Shaping a nanobody against a PaaI family thioesterase

The starting design is a 114-residue nanobody that sits against several strands and an adjoining loop of its target, a PaaI family thioesterase from Paenibacillus. Every structure and outcome here comes from computation, with no affinity measured.

The target sequence: MMPPDSEDWARMEEKARSTFWGELGCEVESAEPGKAAVRLYCEERHLNMAGLVHGGVLASLMDNAMGLAVMLAFPGELLVTAQLNIHYLASSTGGWIRCDASMVHHSRRTATMQGHIYGDDGKLLAWASSAFRSTGSIAIKT

The starting nanobody: DVQLQESGGGLVQAGGSLRLSCAASGSEFSRMWTGWWRQAPGKEREFVARIARGDDTKLADSVKGRFTISIDSAENTLALQMNRLKPEDTAVYYCFAVDGSQYWGQGTQVTVSS

Backbone model:
Amino acid sequence: MMPPDSEDWARMEEKARSTFWGELGCEVESAEPGKAAVRLYCEERHLNMAGLVHGGVLASLMDNAMGLAVMLAFPGELLVTAQLNIHYLASSTGGWIRCDASMVHHSRRTATMQGHIYGDDGKLLAWASSAFRSTGSIAIKT
Amino acid sequence: DVQLQESGGGLVQAGGSLRLSCAASGSEFSRMWTGWWRQAPGKEREFVARIARGDDTKLADSVKGRFTISIDSAENTLALQMNRLKPEDTAVYYCFAVDGSQYWGQGTQVTVSS
Repeated sequence: MMPPDSEDWARMEEKARSTFWGELGCEVESAEPGKAAVRLYCEERHLNMAGLVHGGVLASLMDNAMGLAVMLAFPGELLVTAQLNIHYLASSTGGWIRCDASMVHHSRRTATMQGHIYGDDGKLLAWASSAFRSTGSIAIKT
Repeated sequence: DVQLQESGGGLVQAGGSLRLSCAASGSEFSRMWTGWWRQAPGKEREFVARIARGDDTKLADSVKGRFTISIDSAENTLALQMNRLKPEDTAVYYCFAVDGSQYWGQGTQVTVSS
């Protein structure tokens, strides 16, 4: 078990940039075992046809933030999203959005997560619960 | 939990200035997304200003050029400097913050007389 330091953190972020994380434009604001804040600047490409931030973008930000929190809480284990339930509470036309993810409960093979997405005006845009499930032990440094 | 307390409201003549403050306990403003909303009697709550990451600011069109938002990290306070006030700025002003949850102050009354 190794806590992230500045060099490990930078390497993790660089690798993530080449994945869907980077395609979406995610940026970490803070992260620790079981808790993460991830932000995203929503541009035209993140909008649906009505000019609002796409529900799929909100869901993706949730999954990314929760996944980061889970990954840090269970080093050396590969946990994947098993369930994501999202309540879309208000709309946004763009700009910064931030997901605050936190762990609610865990067992040997499952972590239960919650998340809140806020717009840059402080408005709560979405709330979610999620379950992450261990797929076995894989010693991959990510 | 984060607790927010506004101060600095009051009665002022049109053209005057007021400085609102919001004090926080339980967390630091520099780590939060924070700002101000206002609500005039009989109207819906409207966005005024916010500051993210300590220096990324946004103001509503109706207050651009007149209001300035800032954080004093040493005192852990959020400020809204309001200049050239107009009667239509009369409202209860609410401080908000986001840090895992959404927090709101109880509000401070600003009244601008003509």

Residues are numbered sequentially along each chain, with no antibody numbering scheme, and all swaps are in the binder. Trp33 of CDR1 lies among the target's Arg39, Trp96, Ile97 and Arg98 and hydrogen-bonds to its Glu29. In CDR2, Arg50 and Lys58 form salt bridges with target Asp120. Framework residues Trp37 and Phe47 meet target Asp121, while CDR3 covers target Tyr118 and Gly122.

Is this binder improved by R50L+D56R? It appears not; predicted binding worsens. The swaps remove Arg50's salt bridge to target Asp120 and Asp56's hydrogen bond to target Trp96. The variant has no reliable modelled placement, so its new contacts are unknown.

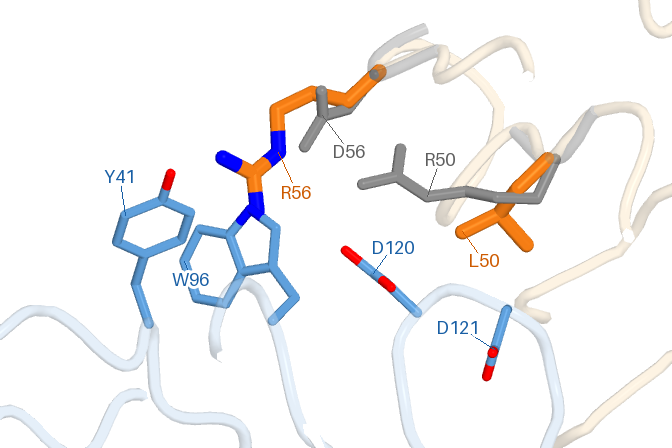
R50L+D56R overlaid on the earlier pose, with old side chains gray, new ones orange, and target residues, including Trp96 and Asp120, blue. These views use one predicted model apiece and draw its polar contacts as dashes; only those that persist from model to model count as bonds in the text.

True or false: with R31K+V98A, the nanobody binds less well than the starting design? True, by prediction. Arg31 in CDR1 only grazes target Arg98, whereas Val98 in CDR3 rests against target Tyr118. Alanine offers that ring less nonpolar surface, a plausible cost, though the variant cannot be placed with confidence.

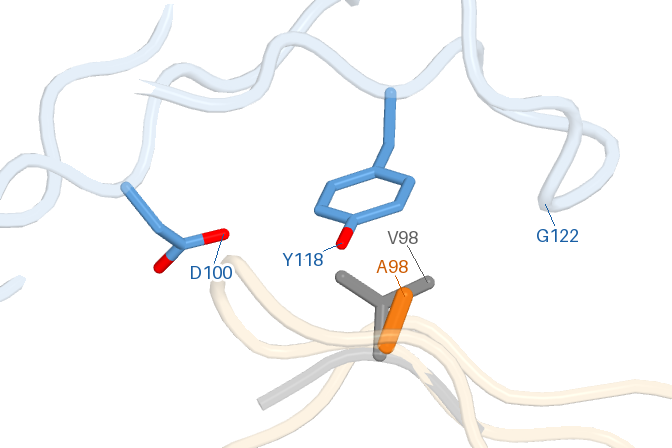
V98A overlaid on the earlier pose, near target Tyr118 and Gly122.

Good or bad for binding: D56I+Q102Y? Bad, the prediction says. Isoleucine cannot keep Asp56's hydrogen bond to target Trp96, and tyrosine replaces a CDR3 glutamine that lies on target Tyr118 and bonds to the backbone of target Gly122. No dependable complex emerges, and either swap could be responsible.

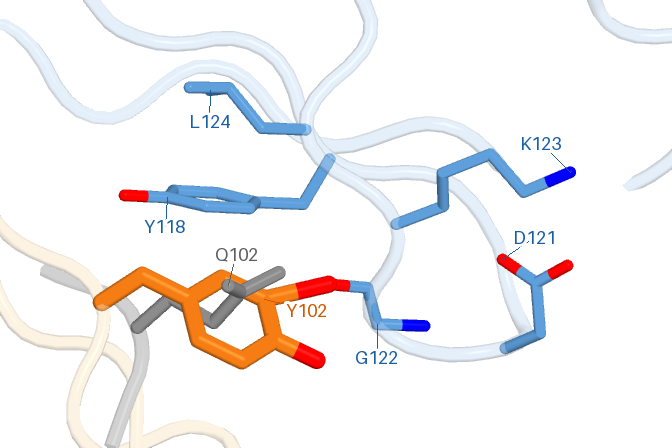
Q102Y beside target Tyr118, Gly122 and Lys123.

If the R50S variant were made, would it lose grip on the target? No, its predicted grip would tighten greatly, making it the best design so far. Serine gives up arginine's salt bridge and packing with target Asp120 but keeps the hydrogen bond to that residue's backbone. Elsewhere, binder Asp56 now leans on target Trp96, and the backbone of binder Gly100 bonds to target Asp100. The smaller side chain probably lets the surfaces settle closer.

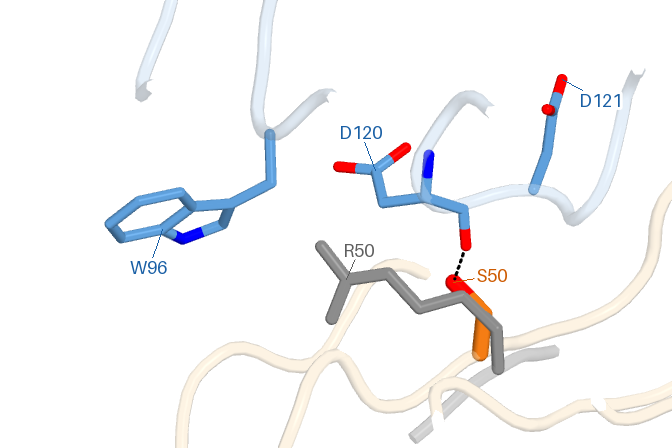
R50S with target Trp96, Asp120 and Asp121.

With Ser50 carried forward, is the binder improved by W33F+V98I? It appears not; predicted binding worsens sharply. Phenylalanine is smaller than Trp33 and lacks the ring nitrogen that bonds to target Glu29, while isoleucine enlarges the side chain facing target Tyr118. Losing tryptophan seems the likelier cause, but the uncertain structure cannot confirm it.

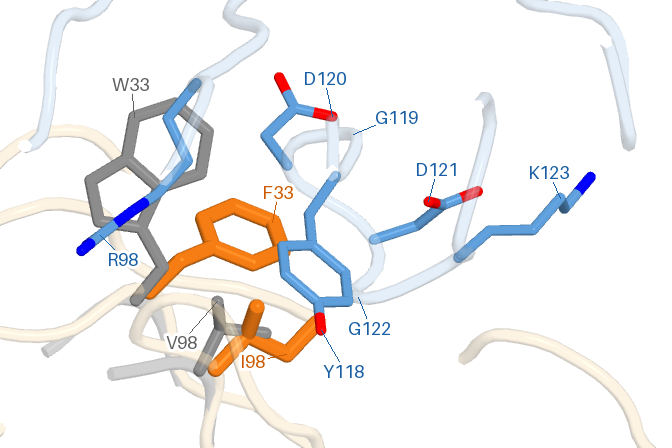
W33F+V98I overlaid on the earlier pose, with target Arg98, Tyr118 and Asp120.

True or false: with V98I+Q102R, the nanobody no longer binds as well as the best design so far? False; it is predicted to bind better, and both swaps are kept. Binder Ile98 touches target Arg98 and Tyr118, as valine does. Binder Arg102 retains glutamine's contacts and adds a backbone hydrogen bond to target Tyr118, although binder Trp37 loses its packing against target Asp121. A snugger fit around the tyrosine may explain the gain, which cannot be assigned to one swap.

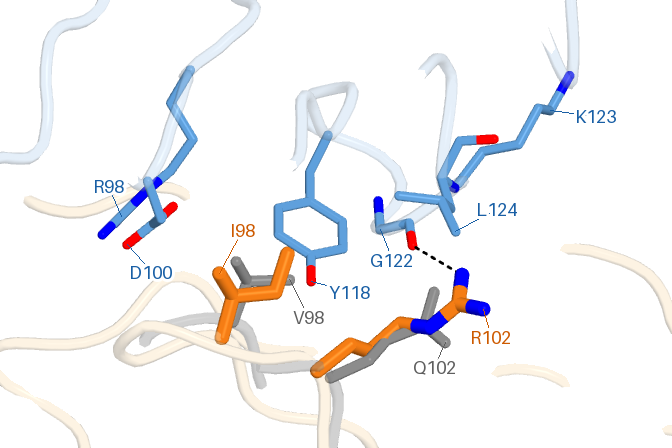
V98I+Q102R around target Arg98, Tyr118 and Gly122.

Good or bad for binding: S50Y+R53H? Very bad, by prediction. Arg53 in CDR2 only brushes target Glu29 and Arg39, so suspicion falls on the large ring replacing Ser50 beside the target loop. Crowding remains an inference, since the variant finds no convincing position.

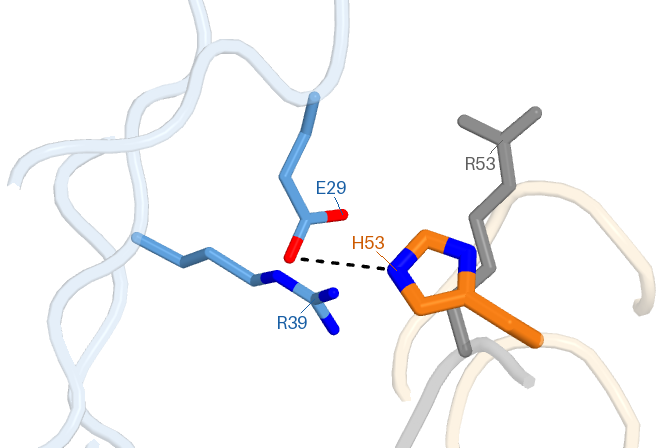
R53H near target Glu29 and Arg39.

If the K58D+R102Y variant were made, would it lose grip? Yes, its modelled grip would loosen greatly. Aspartate replaces the lysine paired with target Asp120, probably turning attraction into repulsion. Tyrosine may also disturb Arg102's bonds to target Tyr118 and Gly122, but the new arrangement is unresolved.

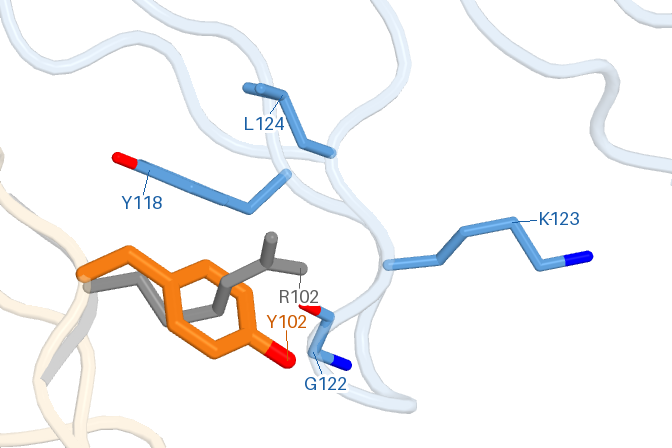
R102Y overlaid on the earlier pose, by target Tyr118 and Gly122.

Is the binder improved by D56N+I98V? It appears not; predicted binding hardly changes, so Asp56 and Ile98 stay. Asparagine loses the hydrogen bond to target Trp96, while valine still reaches target Arg98 and Tyr118. Unless the effects cancel, that bond seems dispensable, and either branched side chain serves at binder position 98.

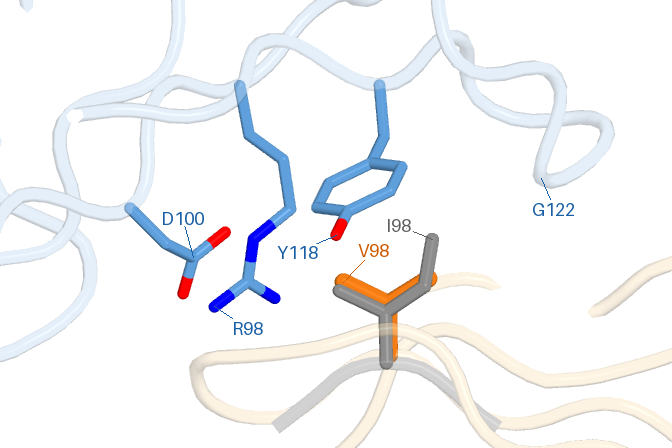
I98V beside target Arg98 and Tyr118.

True or false: with D56V+F96H, binding falls below that of the best design so far? True, and by a wide predicted margin. Binder Val56 merely skims target Trp96, without a hydrogen bond. In CDR3, Phe96 lies against target Asp121 and Gly122, but histidine reaches only the glycine. Its smaller, more polar ring may cover the loop less well, though both swaps could contribute.

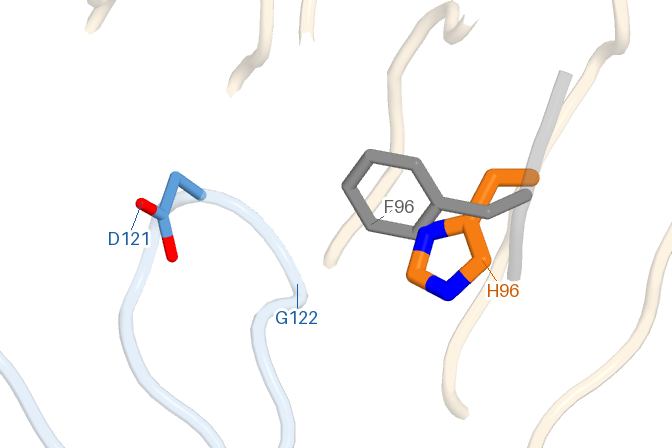
F96H with target Asp121 and Gly122.

Good or bad for binding: S50F+G100R? The prediction is very bad. Phenylalanine adds bulk and removes Ser50's hydroxyl, which bonds to the target backbone. Arginine replaces a CDR3 glycine whose flexibility may help its backbone reach target Asp100. Without a trustworthy structure, both explanations remain tentative.

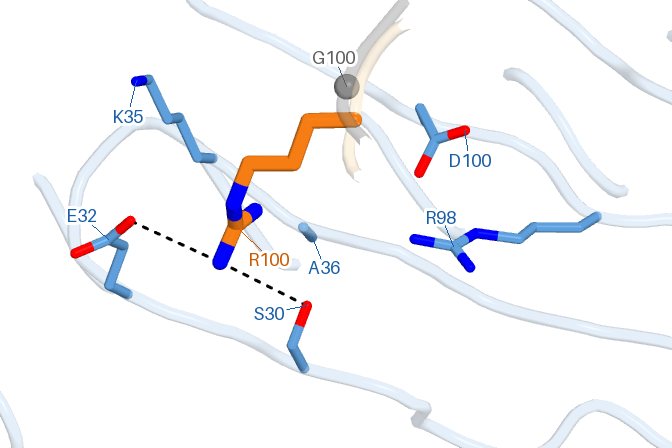
G100R near target Glu32, Lys35, Arg98 and Asp100.

If the S50N variant were made, would it lose grip? Yes, its expected grip would be far looser. Asparagine keeps serine's hydrogen bond to the backbone of target Asp120 and also presses against that residue, as the original arginine does. The contacts alone do not explain the loss, but this single swap suggests that even modest extra bulk is costly here.

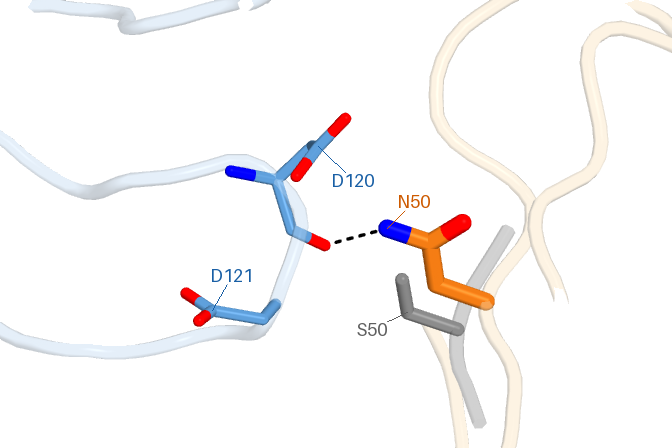
S50N beside target Asp120 and Asp121.

Is the binder improved by I98R? It appears not; computed binding is much worse. Isoleucine provides a compact nonpolar surface against target Tyr118 and Arg98. A long, positive side chain could crowd that spot and repel the target's arginine, though the modelling leaves its position uncertain.

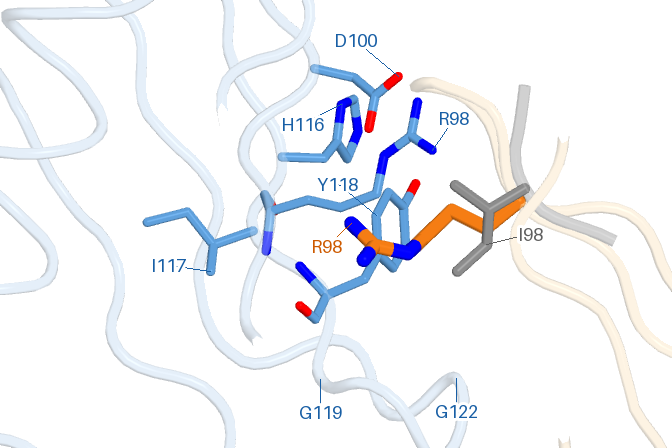
I98R overlaid on the earlier pose, among target Arg98, Asp100 and Tyr118.

True or false: with W33D+A52Y, the nanobody binds less well than the best design so far? True, far less well in the prediction. Aspartate cannot supply Trp33's broad surface and would bring negative charge near target Glu29. Tyrosine greatly enlarges Ala52, a CDR2 residue just within reach of target Asp120. No credible complex is available to separate their effects.

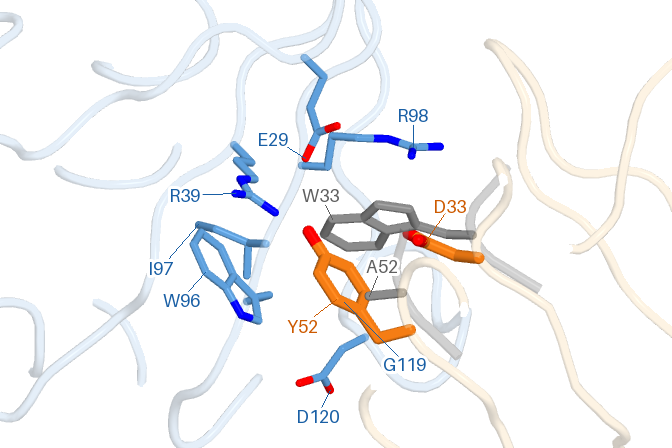
W33D+A52Y with target Glu29, Arg39, Trp96 and Asp120.

Good or bad for binding: G100K+R102Y? Bad, with a large predicted loss. Both original residues hydrogen-bond through their backbones, Gly100 to target Asp100 and Arg102 to target Tyr118. Such bonds depend on loop shape, which new side chains might alter, but how this variant would sit is unclear.

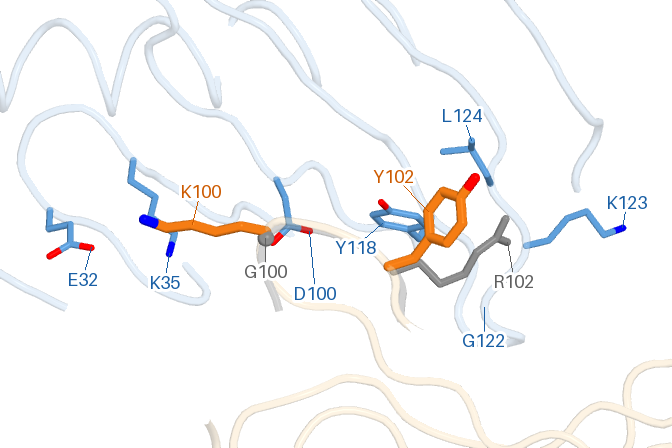
G100K+R102Y overlaid on the earlier pose, near target Asp100, Tyr118 and Gly122.

If the A52L+R53T variant were made, would it lose grip? No, its predicted grip would tighten, and both swaps carry forward. Binder Leu52 nestles against target Trp96 and Asp120, apparently filling space that alanine leaves empty. Binder Thr53 replaces arginine's glancing contacts with a hydrogen bond to target Glu29 and a backbone hydrogen bond to target Arg39.

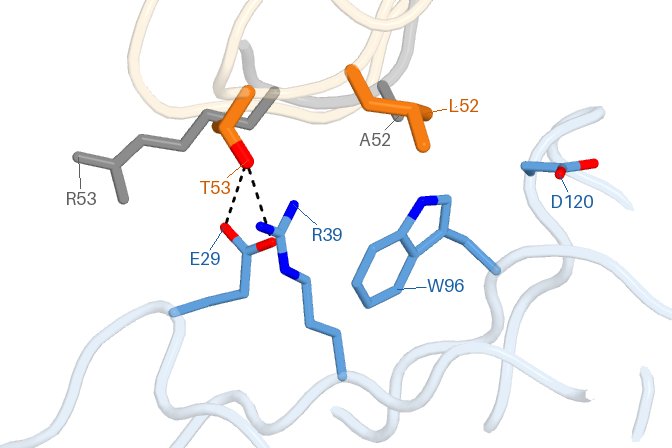
A52L+R53T among target Glu29, Arg39, Trp96 and Asp120.

Is this binder improved by T53R? It appears not; predicted binding is about the same, and Thr53 stays. Arginine loses threonine's hydrogen bonds, rests on target Glu29 and approaches the like charge of target Arg98. Since restoring arginine makes so little difference, Leu52 probably supplies most of the preceding gain.

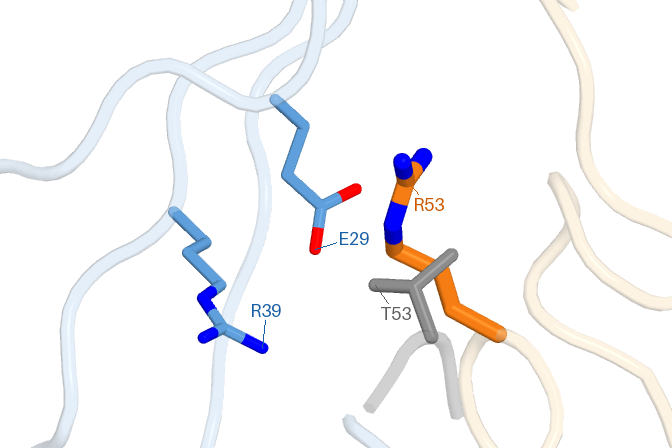
T53R beside target Glu29 and Arg39.

True or false: with F96V, the nanobody no longer matches the best design so far? True, it is predicted to bind less well. Valine makes no lasting contact where phenylalanine covers target Asp121 and Gly122. Binder Ile98 now touches that glycine but loses target Arg98. The large ring seems to provide reach that valine lacks.

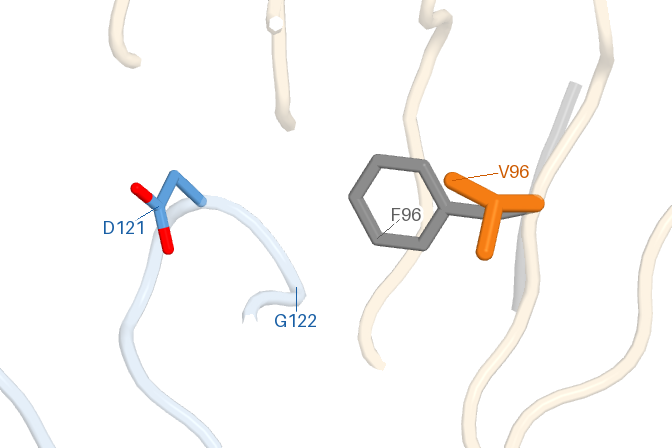
F96V near target Asp121 and Gly122.

The best design overall carries R50S+A52L+R53T+V98I+Q102R. It is predicted to bind far better than the start, with a confidently modelled interface.

Its sequence: DVQLQESGGGLVQAGGSLRLSCAASGSEFSRMWTGWWRQAPGKEREFVASILTGDDTKLADSVKGRFTISIDSAENTLALQMNRLKPEDTAVYYCFAIDGSRYWGQGTQVTVSS

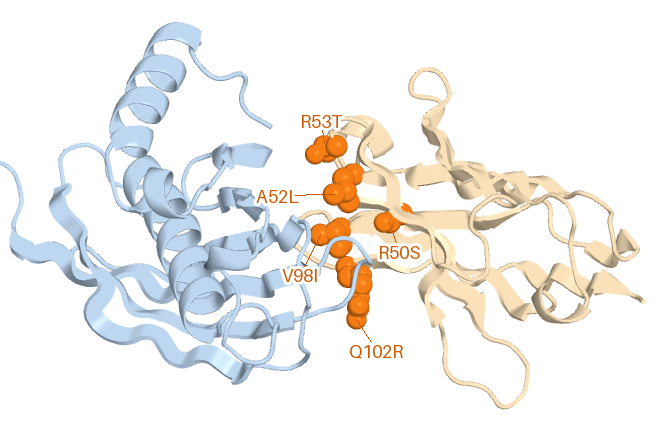
The whole final complex, with the target pale blue, the binder pale orange, and side chains that differ from the start as orange spheres.

Against this target, the predictions favor large aromatic side chains at binder positions 33 and 96: tryptophan spanning the target strands and bonding to target Glu29, and phenylalanine covering target Asp121 and Gly122. The clearest preference is for small, polar serine at binder position 50, bonding to the backbone of target Asp120. Nearby, they favor leucine at 52 against target Trp96, and probably a positive lysine at 58. Around target Tyr118, the preferred binder has isoleucine or valine at 98 and arginine at 102, with glycine retained at 100.

Binder position 53 accepts threonine or arginine, and 56 appears to accept aspartate or asparagine. The predictions argue against extra bulk at binder position 50, arginine at 98 and shrinking the side chain at 96. Replacing Trp33 or Gly100, reversing the charge at 58 and placing tyrosine at 102 also look unfavorable, though those warnings rest only on paired swaps.